# Fitting a nanobody to a carboxypeptidase-like protein

A leucine next to a glycine marks this site on a carboxypeptidase-like protein from Hoylesella shahii: one strand offers both a greasy side chain and accessible backbone. All structures and binding effects described here are computed, and none is measured.

Target sequence: MLLAGLFLVIGTALADDRFSGVVTASDTGEPIVGATVKVVGTTLGTVTDLDGKFFIDAPDGAKLEISYVGMTSKTLKAAKQMNIKLEPNSKVLEEVGVMGYGNFIEYGC

Starting nanobody: QVQLQESGGGLVQAGGSLRLSCAASGRDFSTYIMGWYRQAPGKEREFVATIDIIGNTYYADSVKGRFTISRDNAKNTVYLQMNSLKPEDTAVYYCAADRQYNLYNPGDEKYYKYWGQGTQVTVSS

Computed backbone of the complex, before any changes:
């Protein structure tokens, strides 16, 4: 009774700021603001800040998909202090989802 | 860990305004996505507004045009400016925070880990 609820809540994979990184454009070296960092296989994620930095809590062994409009997405294993460089997608600027809201997100209420 | 405390609630006449504040204690406030939720008596808690770490905002349809969420990272505070208040806005208002959220539904409350205790807003007709 108590033990099951307590141990499930302590499920530890939810530790704050376990993984972090910086996302930059490979061609300019400039930080990419508002890049999507998604935990593969889930709807959970975050975005990069004005310095291209992100913080995300994911289980050990999780993969992160980093994407930005006009850039080729990268998928890598989550780690501390990642340095991620995205390359321009010279073939097509392709938006997945609804346009005008940065990465994949439009919602109603 | 972050701890959240709401303030600014009270009694106001319909058509009036209130500004709610949510003070955050703990580290790295600027890295948190912040949101406001509300719960009226006998109803489920519902999404009001969210602001992400780069300032993008999202609102429930019922409050668009009347409420404005904002943040002040220097003061570790998020605000909800509520204008043109209606009796149906009467509720306990809760502040919420996390570093990650549902990318396809920013109002999905189940992904917010940290919550304040709430502040009562009562709008009289």
């Amino acid at each position: 009774m108590l033990l099951a609820g307590l141990f499930l809540v302590i499920g530890t994979a939810l530790a704050d700021d376990r993984f972090s990184g910086v996302v930059t454009a490979s061609d300019t070296g400039e930080p990419i603001v508002g890049a999507t960092v998604k935990v593969v296989g889930t709807t959970l994620g975050t975005v990069t800040d004005l310095d291209g930095k992100f913080f995300i809590d994911a289980p050990d062994g999780a993969k992160l998909e980093i994407s930005y409009v006009g850039m080729t997405s990268k998928t890598l294993k989550a780690a501390k202090q990642m340095n991620i460089k995205l390359e321009p997608n010279s073939k097509v600027l392709e938006e997945v989802g609804v346009m005008g809201y940065g990465n994949f997100i439009e919602y109603g209420c | 860990q972050v701890q959240l405390q709401e303030s600014g609630g009270g009694l106001v006449q319909a058509g009036g305004s209130l500004r709610l504040s949510c003070a955050a204690s703990g580290r790295d406030f600027s890295t948190y996505i912040m949101g406001w939720y509300r719960q009226a008596p006998g109803k489920e808690r519902e999404f009001v507004a969210t602001i992400d770490i780069i300032g993008n905002t999202y609102y429930a349809d019922s409050v668009k045009g009347r409420f404005t969420i904002s943040r002040d990272n220097a003061k570790n505070t998020v605000y909800l400016q509520m204008n043109s208040l209606k009796p149906e806005d009467t509720a306990v208002y809760y502040c919420a925070a996390d570093r990650q959220y549902n990318l396809y539904n920013p109002g999905d409350e189940k992904y917010y880990k940290y919550w304040g205790q709430g502040t009562q807003v009562t709008v009289s007709s």

Initially, the binder's CDR3 loop surrounds that leucine, target L44, while CDR2 meets target V47 and D49, and CDR1 meets target F55. Numbering is sequential along each chain, and residues belong to the binder unless marked as the target's. Each step is compared with the baseline, the best design so far, and only improvements carry forward.

## Step 1: I53F+Y111L

Q: Would I53F+Y111L be a gain or a loss for binding?

A: A predicted loss. F53 adds target V33 and T48 to isoleucine's contacts, and position 111 still touches target L44. These contacts do not explain the decline.

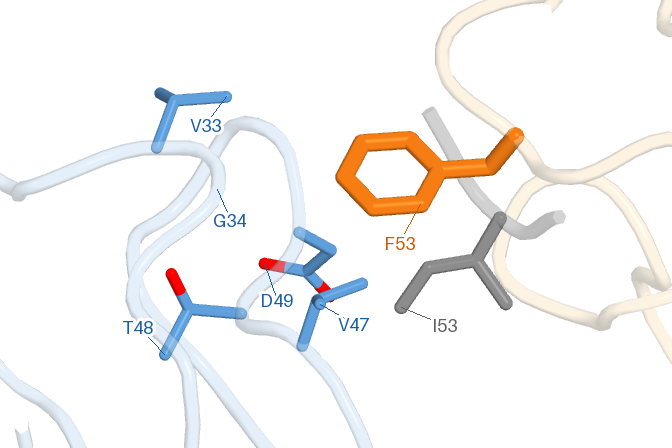
I53F beside target V33, V47, T48 and D49, with the old side chain gray, the new orange and the target blue. Here and below, any dashes link polar atoms that lie close in one sampled model; the text goes by what most predictions agree on, which may be fewer bonds.

## Step 2: Y58F

Q: Would Y58F tighten or loosen the grip?

A: Neither, the prediction suggests. With or without its hydroxyl, this CDR2 ring makes no lasting target contact.

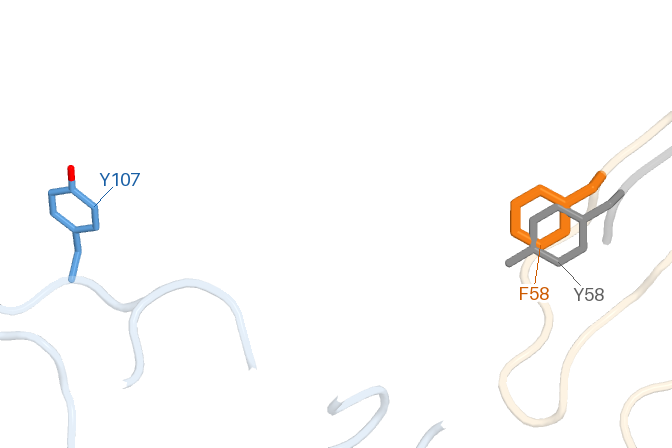
Y58F with target Y107.

## Step 3: K113V

Q: What happens to binding with K113V?

A: It is predicted to fall. The CDR3 lysine grazes target L14 and D57, which valine does not. Its positive charge may suit the acidic surroundings.

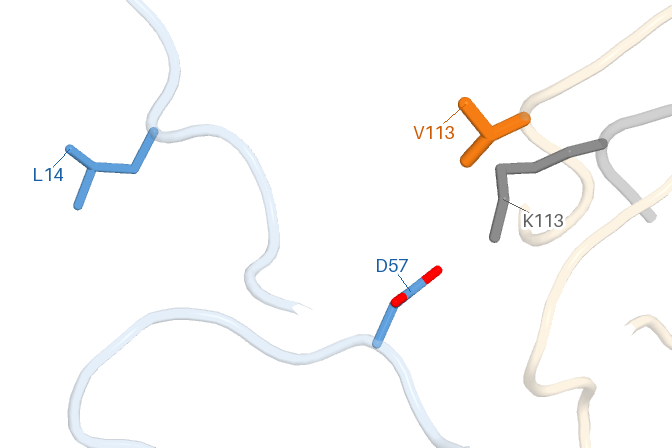
K113V with target L14 and D57.

## Step 4: Y58N

Q: True or false: Y58N changes binding very little.

A: True, as modelled. Position 58 stays out of the interface, although Y114 gains a hydrogen bond to target D16.

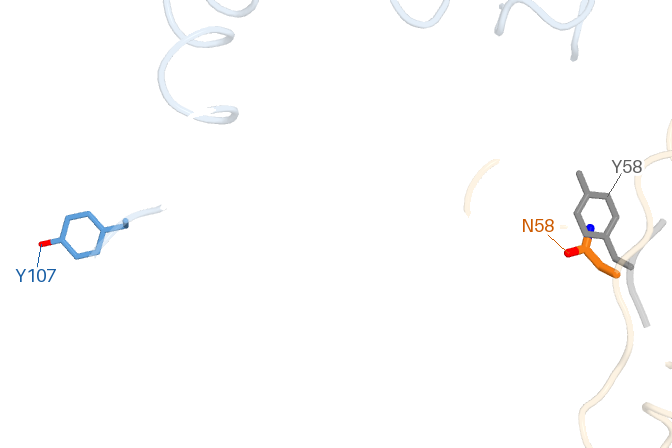
Y58N with target Y107.

## Step 5: Q100Y

Q: How would you characterise the outcome of Q100Y?

A: Impaired predicted binding. This CDR3 position still touches target L44, I56 and D57, but loses its hydrogen bond to the last one's backbone. A bulky, largely hydrophobic side chain may fit poorly here.

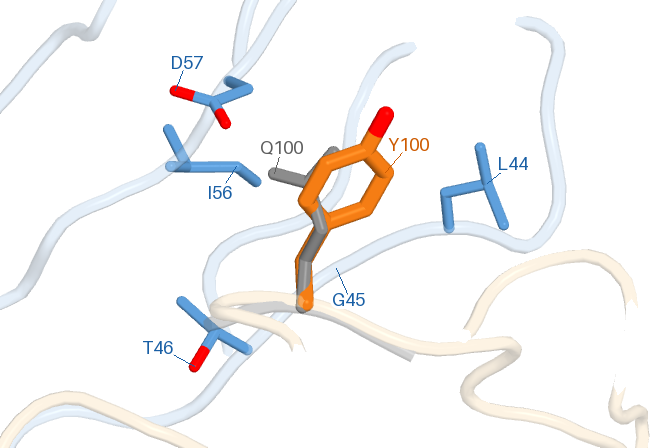
Q100Y with target L44, I56 and D57.

## Step 6: T31R+Q100S+L103P

Q: Is T31R+Q100S+L103P a gain or a loss?

A: A computed loss. R31 stays on target F55, but S100 retains only target L44. Proline, lacking an amide hydrogen, gives up L103's backbone bond to target T43, along with packing on target K38 and L44. The binder shifts and Y104 disengages. No single swap can be blamed.

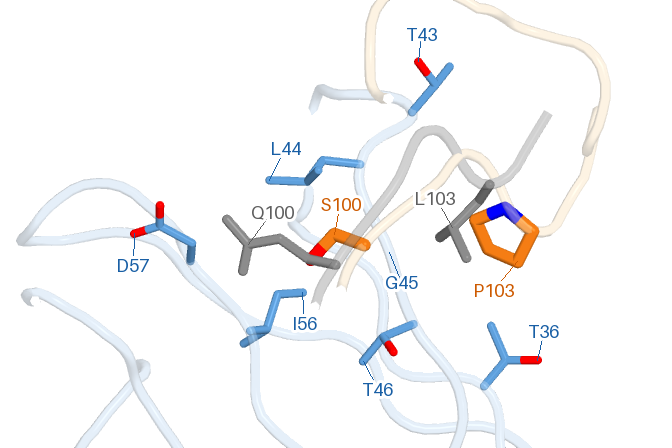
L103P and Q100S with target T36, T43, L44 and D57.

## Step 7: S30R

Q: Would S30R tighten or loosen the grip?

A: Tighten it, by prediction. Serine has no steady partner, whereas the longer, positive arginine reaches from CDR1 to form a salt bridge with target D51, a plausible source of the gain. Y101 also picks up target T46. S30R joins the baseline.

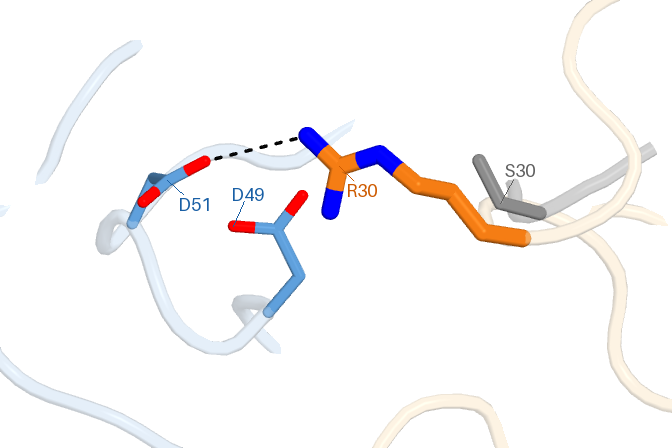
S30R with target D49 and D51.

## Step 8: D52R+I54Y

Q: What happens to binding with D52R+I54Y?

A: It is expected to drop sharply. In the baseline, D52 brushes target V47 and I54 rests on target V33 and D49. The variant cannot be placed reliably, so crowding in CDR2 is only a guess.

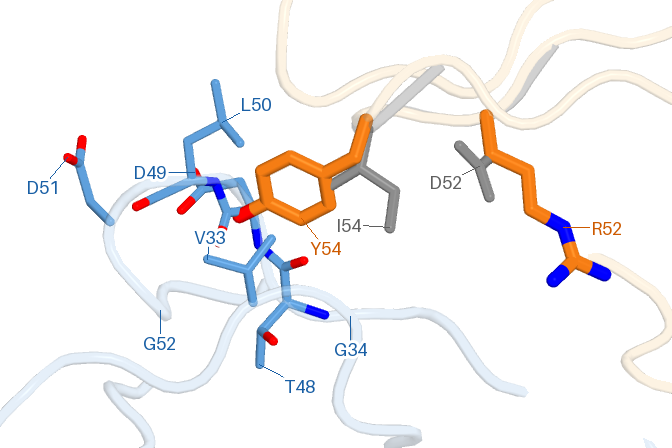
D52R+I54Y laid onto the earlier pose, with target V33, D49 and L50.

## Step 9: I53V

Q: True or false: I53V leaves binding much as it is.

A: False; predicted binding improves. Valine keeps isoleucine's contacts with target V47 and D49, so these offer no explanation, though the smaller side chain may settle more easily. I53V is kept.

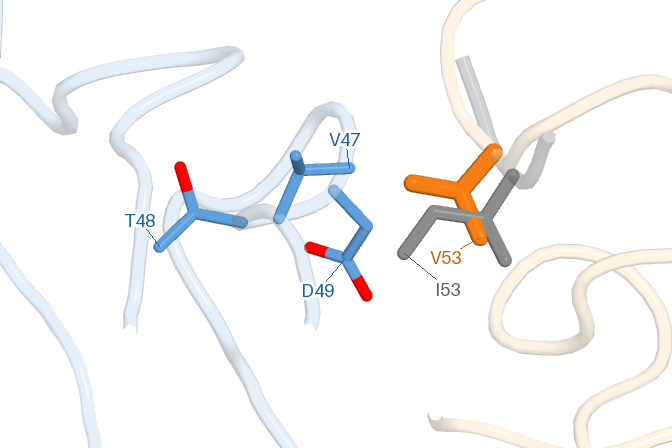
I53V with target V47, T48 and D49.

## Step 10: Q100L

Q: How would you describe binding after Q100L?

A: Impaired, as computed. Leucine lies against target L44, G45 and I56 but cannot make glutamine's hydrogen bond to target D57. Neighbouring R99 loses its salt bridge to target D17 and backbone bond to target T46, suggesting that leucine disturbs the loop.

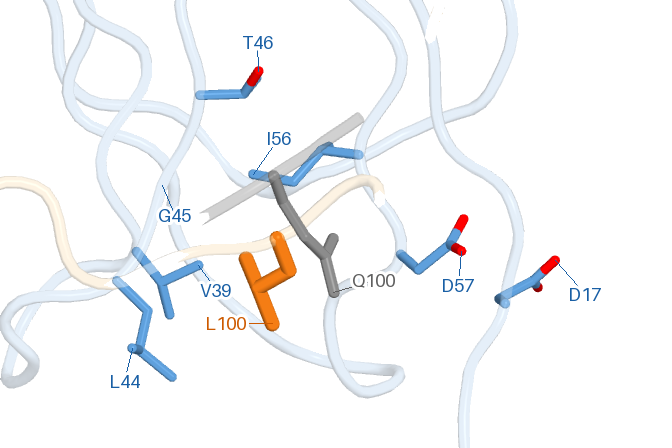
Q100L with target D17, L44, I56 and D57.

## Step 11: I54L+N102I+Y111F

Q: Would I54L+N102I+Y111F be a gain or a loss?

A: A large predicted loss. N102 and Y111 each hydrogen-bond to target T43, while their nonpolar replacements hold no steady contact. The binder moves, and position 54 trades target D49 for target G34. Removing both polar groups may matter, but no swap is isolated.

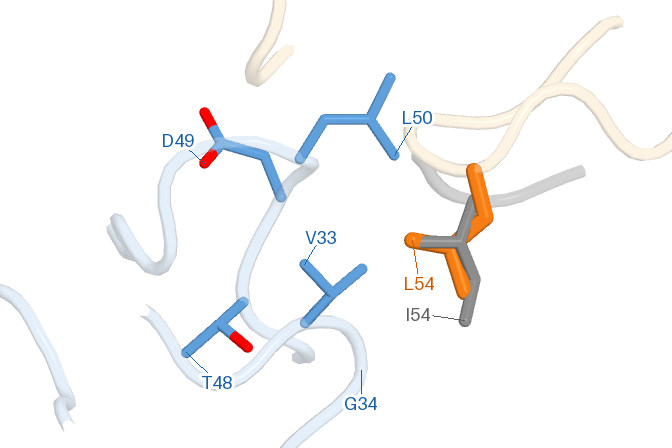
I54L with target V33, G34 and D49.

## Step 12: Q100G+Y111F

Q: Does Q100G+Y111F tighten or loosen the grip?

A: It tightens the modelled grip. Glycine only skims the target strand, and F111 stays on target L44. The old side chains' hydrogen bonds disappear, as do the salt bridges of R30 and R99, and R99 now lies against target R18. The contacts leave the gain unexplained, though glycine may relax the loop. Both swaps carry forward.

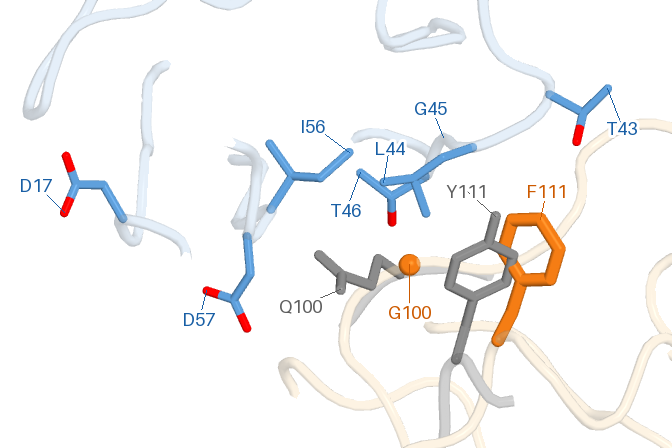
Q100G+Y111F with target T43, L44 and D57.

## Step 13: T31R+I54L+G100L

Q: What happens to binding with T31R+I54L+G100L?

A: Predicted binding falls steeply. R31 keeps target F55, L54 adds target V47, and L100 presses on target L44, G45 and I56. Meanwhile, V53 leaves target D49, and R99 loses target F55 and T46. The added packing may come at its neighbours' expense.

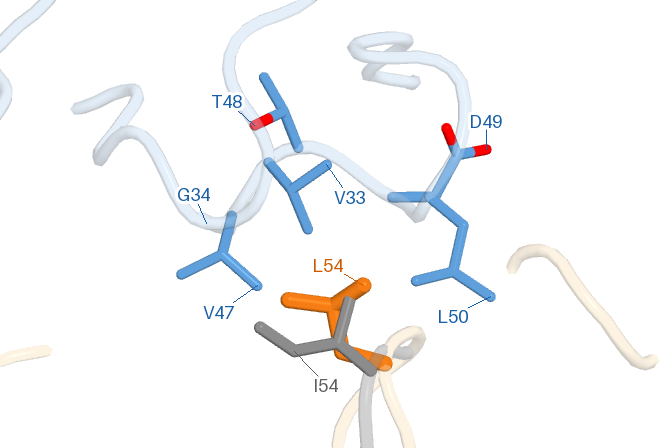
I54L with target V33, V47, D49 and L50.

## Step 14: T31R+G100L

Q: True or false: T31R+G100L hardly changes binding.

A: False; computed binding deteriorates greatly, even without I54L. R31 stays on target F55, and L100 meets target G45 and I56. R99 regains its salt bridge to target D17 but leaves target R18 and F55.

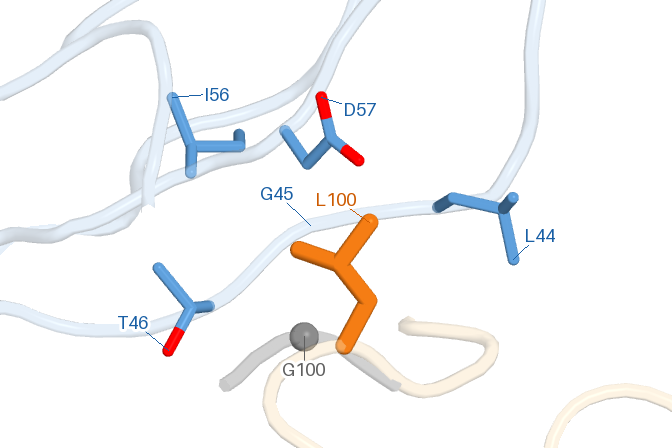
G100L with target L44, G45 and I56.

## Step 15: G100L

Q: How would you characterise G100L alone?

A: Severely impaired binding is predicted. Leucine packs against target L44, G45 and I56, where glycine makes little contact, and R99 loses its backbone bond to target T46. This swap could account for the previous two losses, and again suggests that hydrophobic bulk here distorts the loop.

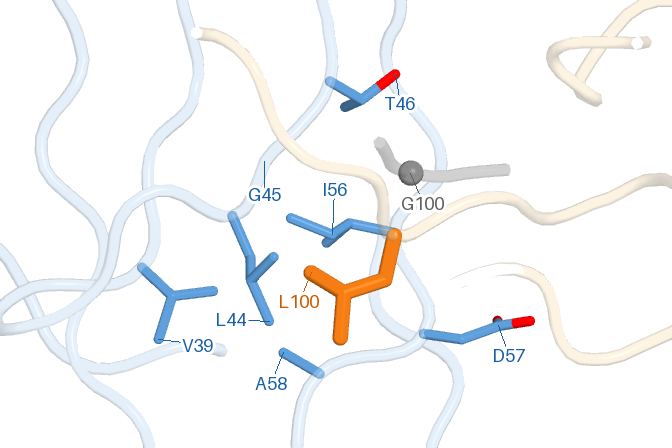
G100L with target L44, G45, T46 and I56.

## Step 16: R99E

Q: Is R99E a gain or a loss?

A: A large modelled loss. Arginine lies against target R18 and F55 and has a backbone bond to target T46. Glutamate keeps none of this, although its charge should suit target R18. Arginine's reach, and its attraction to nearby target aspartates, probably matter more.

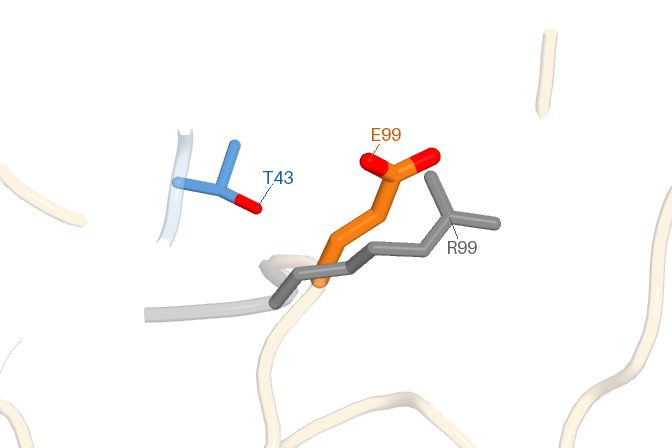
R99E with target T43, the old binder laid onto the new pose.

## Step 17: D52N+I54T+F111L

Q: Would D52N+I54T+F111L tighten or loosen the grip?

A: Loosen it greatly, by prediction. N52 settles on target V47, but T54 gives up target V33 and L50, L111 scarcely reaches target L44, and the binder shifts. Thinner hydrophobic packing in both loops is a possible cause.

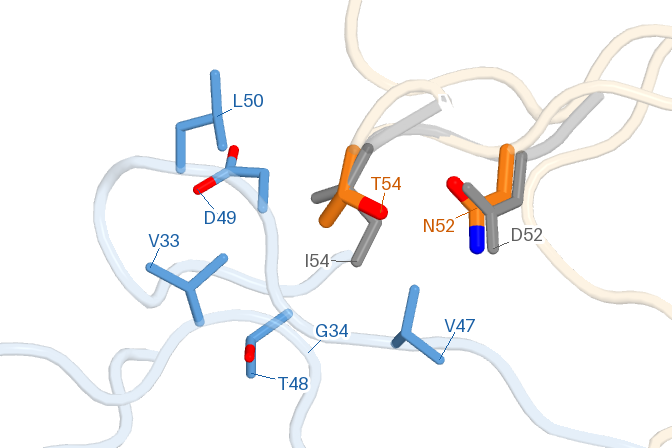
I54T and D52N with target V33, V47, D49 and L50.

## Step 18: R27N+I54L+Y104D

Q: What happens to binding with R27N+I54L+Y104D?

A: It is expected to rise. Position 27 remains out of contact, L54 keeps isoleucine's partners, and D104 retains target T43 without tyrosine's hydrogen bond to target K38. D28 gains a salt bridge to target R18, and R99 adds target I56 and D57. These may outweigh lost contacts with target T46 and D49, but no swap earns individual credit. All three enter the baseline.

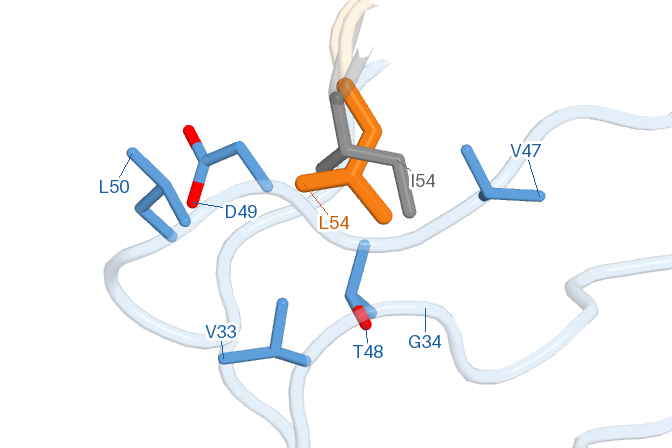
I54L with target V33, D49 and L50.

## Step 19: V53I+L54I+F111Y

Q: True or false: V53I+L54I+F111Y changes binding very little.

A: False; predicted binding deteriorates. I53 adds target D49 and F55, I54 keeps leucine's partners, and Y111 hydrogen-bonds to target T43. These contacts do not explain the decline, though it agrees with the earlier preference for valine at 53.

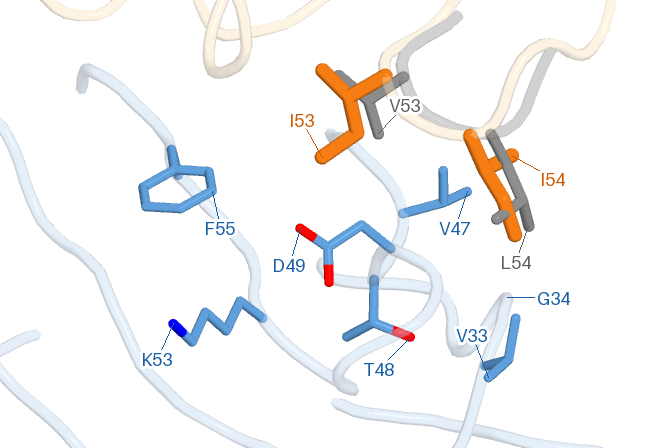
L54I and V53I with target V33, V47, D49 and F55.

## What this target wants

The best design comes from step 18 and carries R27N+S30R+I53V+I54L+Q100G+Y104D+Y111F. It is predicted to bind far better than the start, with a confidently modelled interface.

Final sequence: QVQLQESGGGLVQAGGSLRLSCAASGNDFRTYIMGWYRQAPGKEREFVATIDVLGNTYYADSVKGRFTISRDNAKNTVYLQMNSLKPEDTAVYYCAADRGYNLDNPGDEKFYKYWGQGTQVTVSS

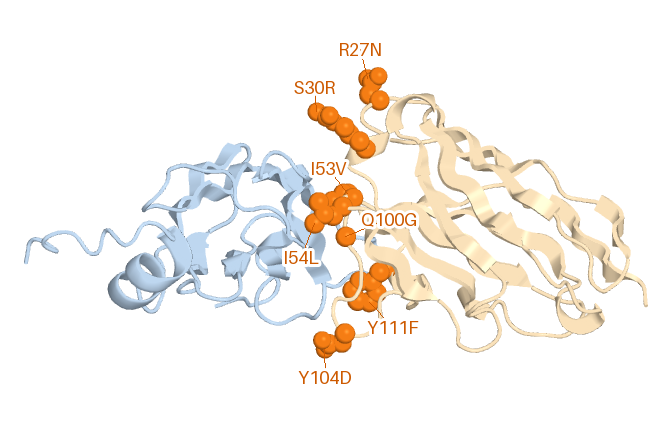
The final complex, with the target pale blue, the binder pale orange and side chains that differ from the start as orange spheres.

The predictions favor a CDR3 that pairs with the target's backbone, Y101 with target G45 and L103 with target T43. L103 and F111 cover target L44, while polar N102 bonds to target T43. Position 99 prefers arginine to glutamate, reaching target F55 and D57, and the best design places glycine beside it.

In CDR2, they favor modest aliphatic side chains: V53 on target V47, and L54 on target V33, D49 and L50. Around the edge, T31 rests on target F55, D28 pairs with target R18, and K113 with target D16. Arginine at 30 helps when introduced, although its salt bridge does not persist. Position 58 tolerates both swaps tried.

The predictions argue against leucine or tyrosine at 100, charge reversal at 99 and valine at 113. Proline at 103, leucine at 111 and large residues at 52 to 54 are suspect, though tried only in combinations. On this surface, added contacts alone are a poor guide to predicted binding.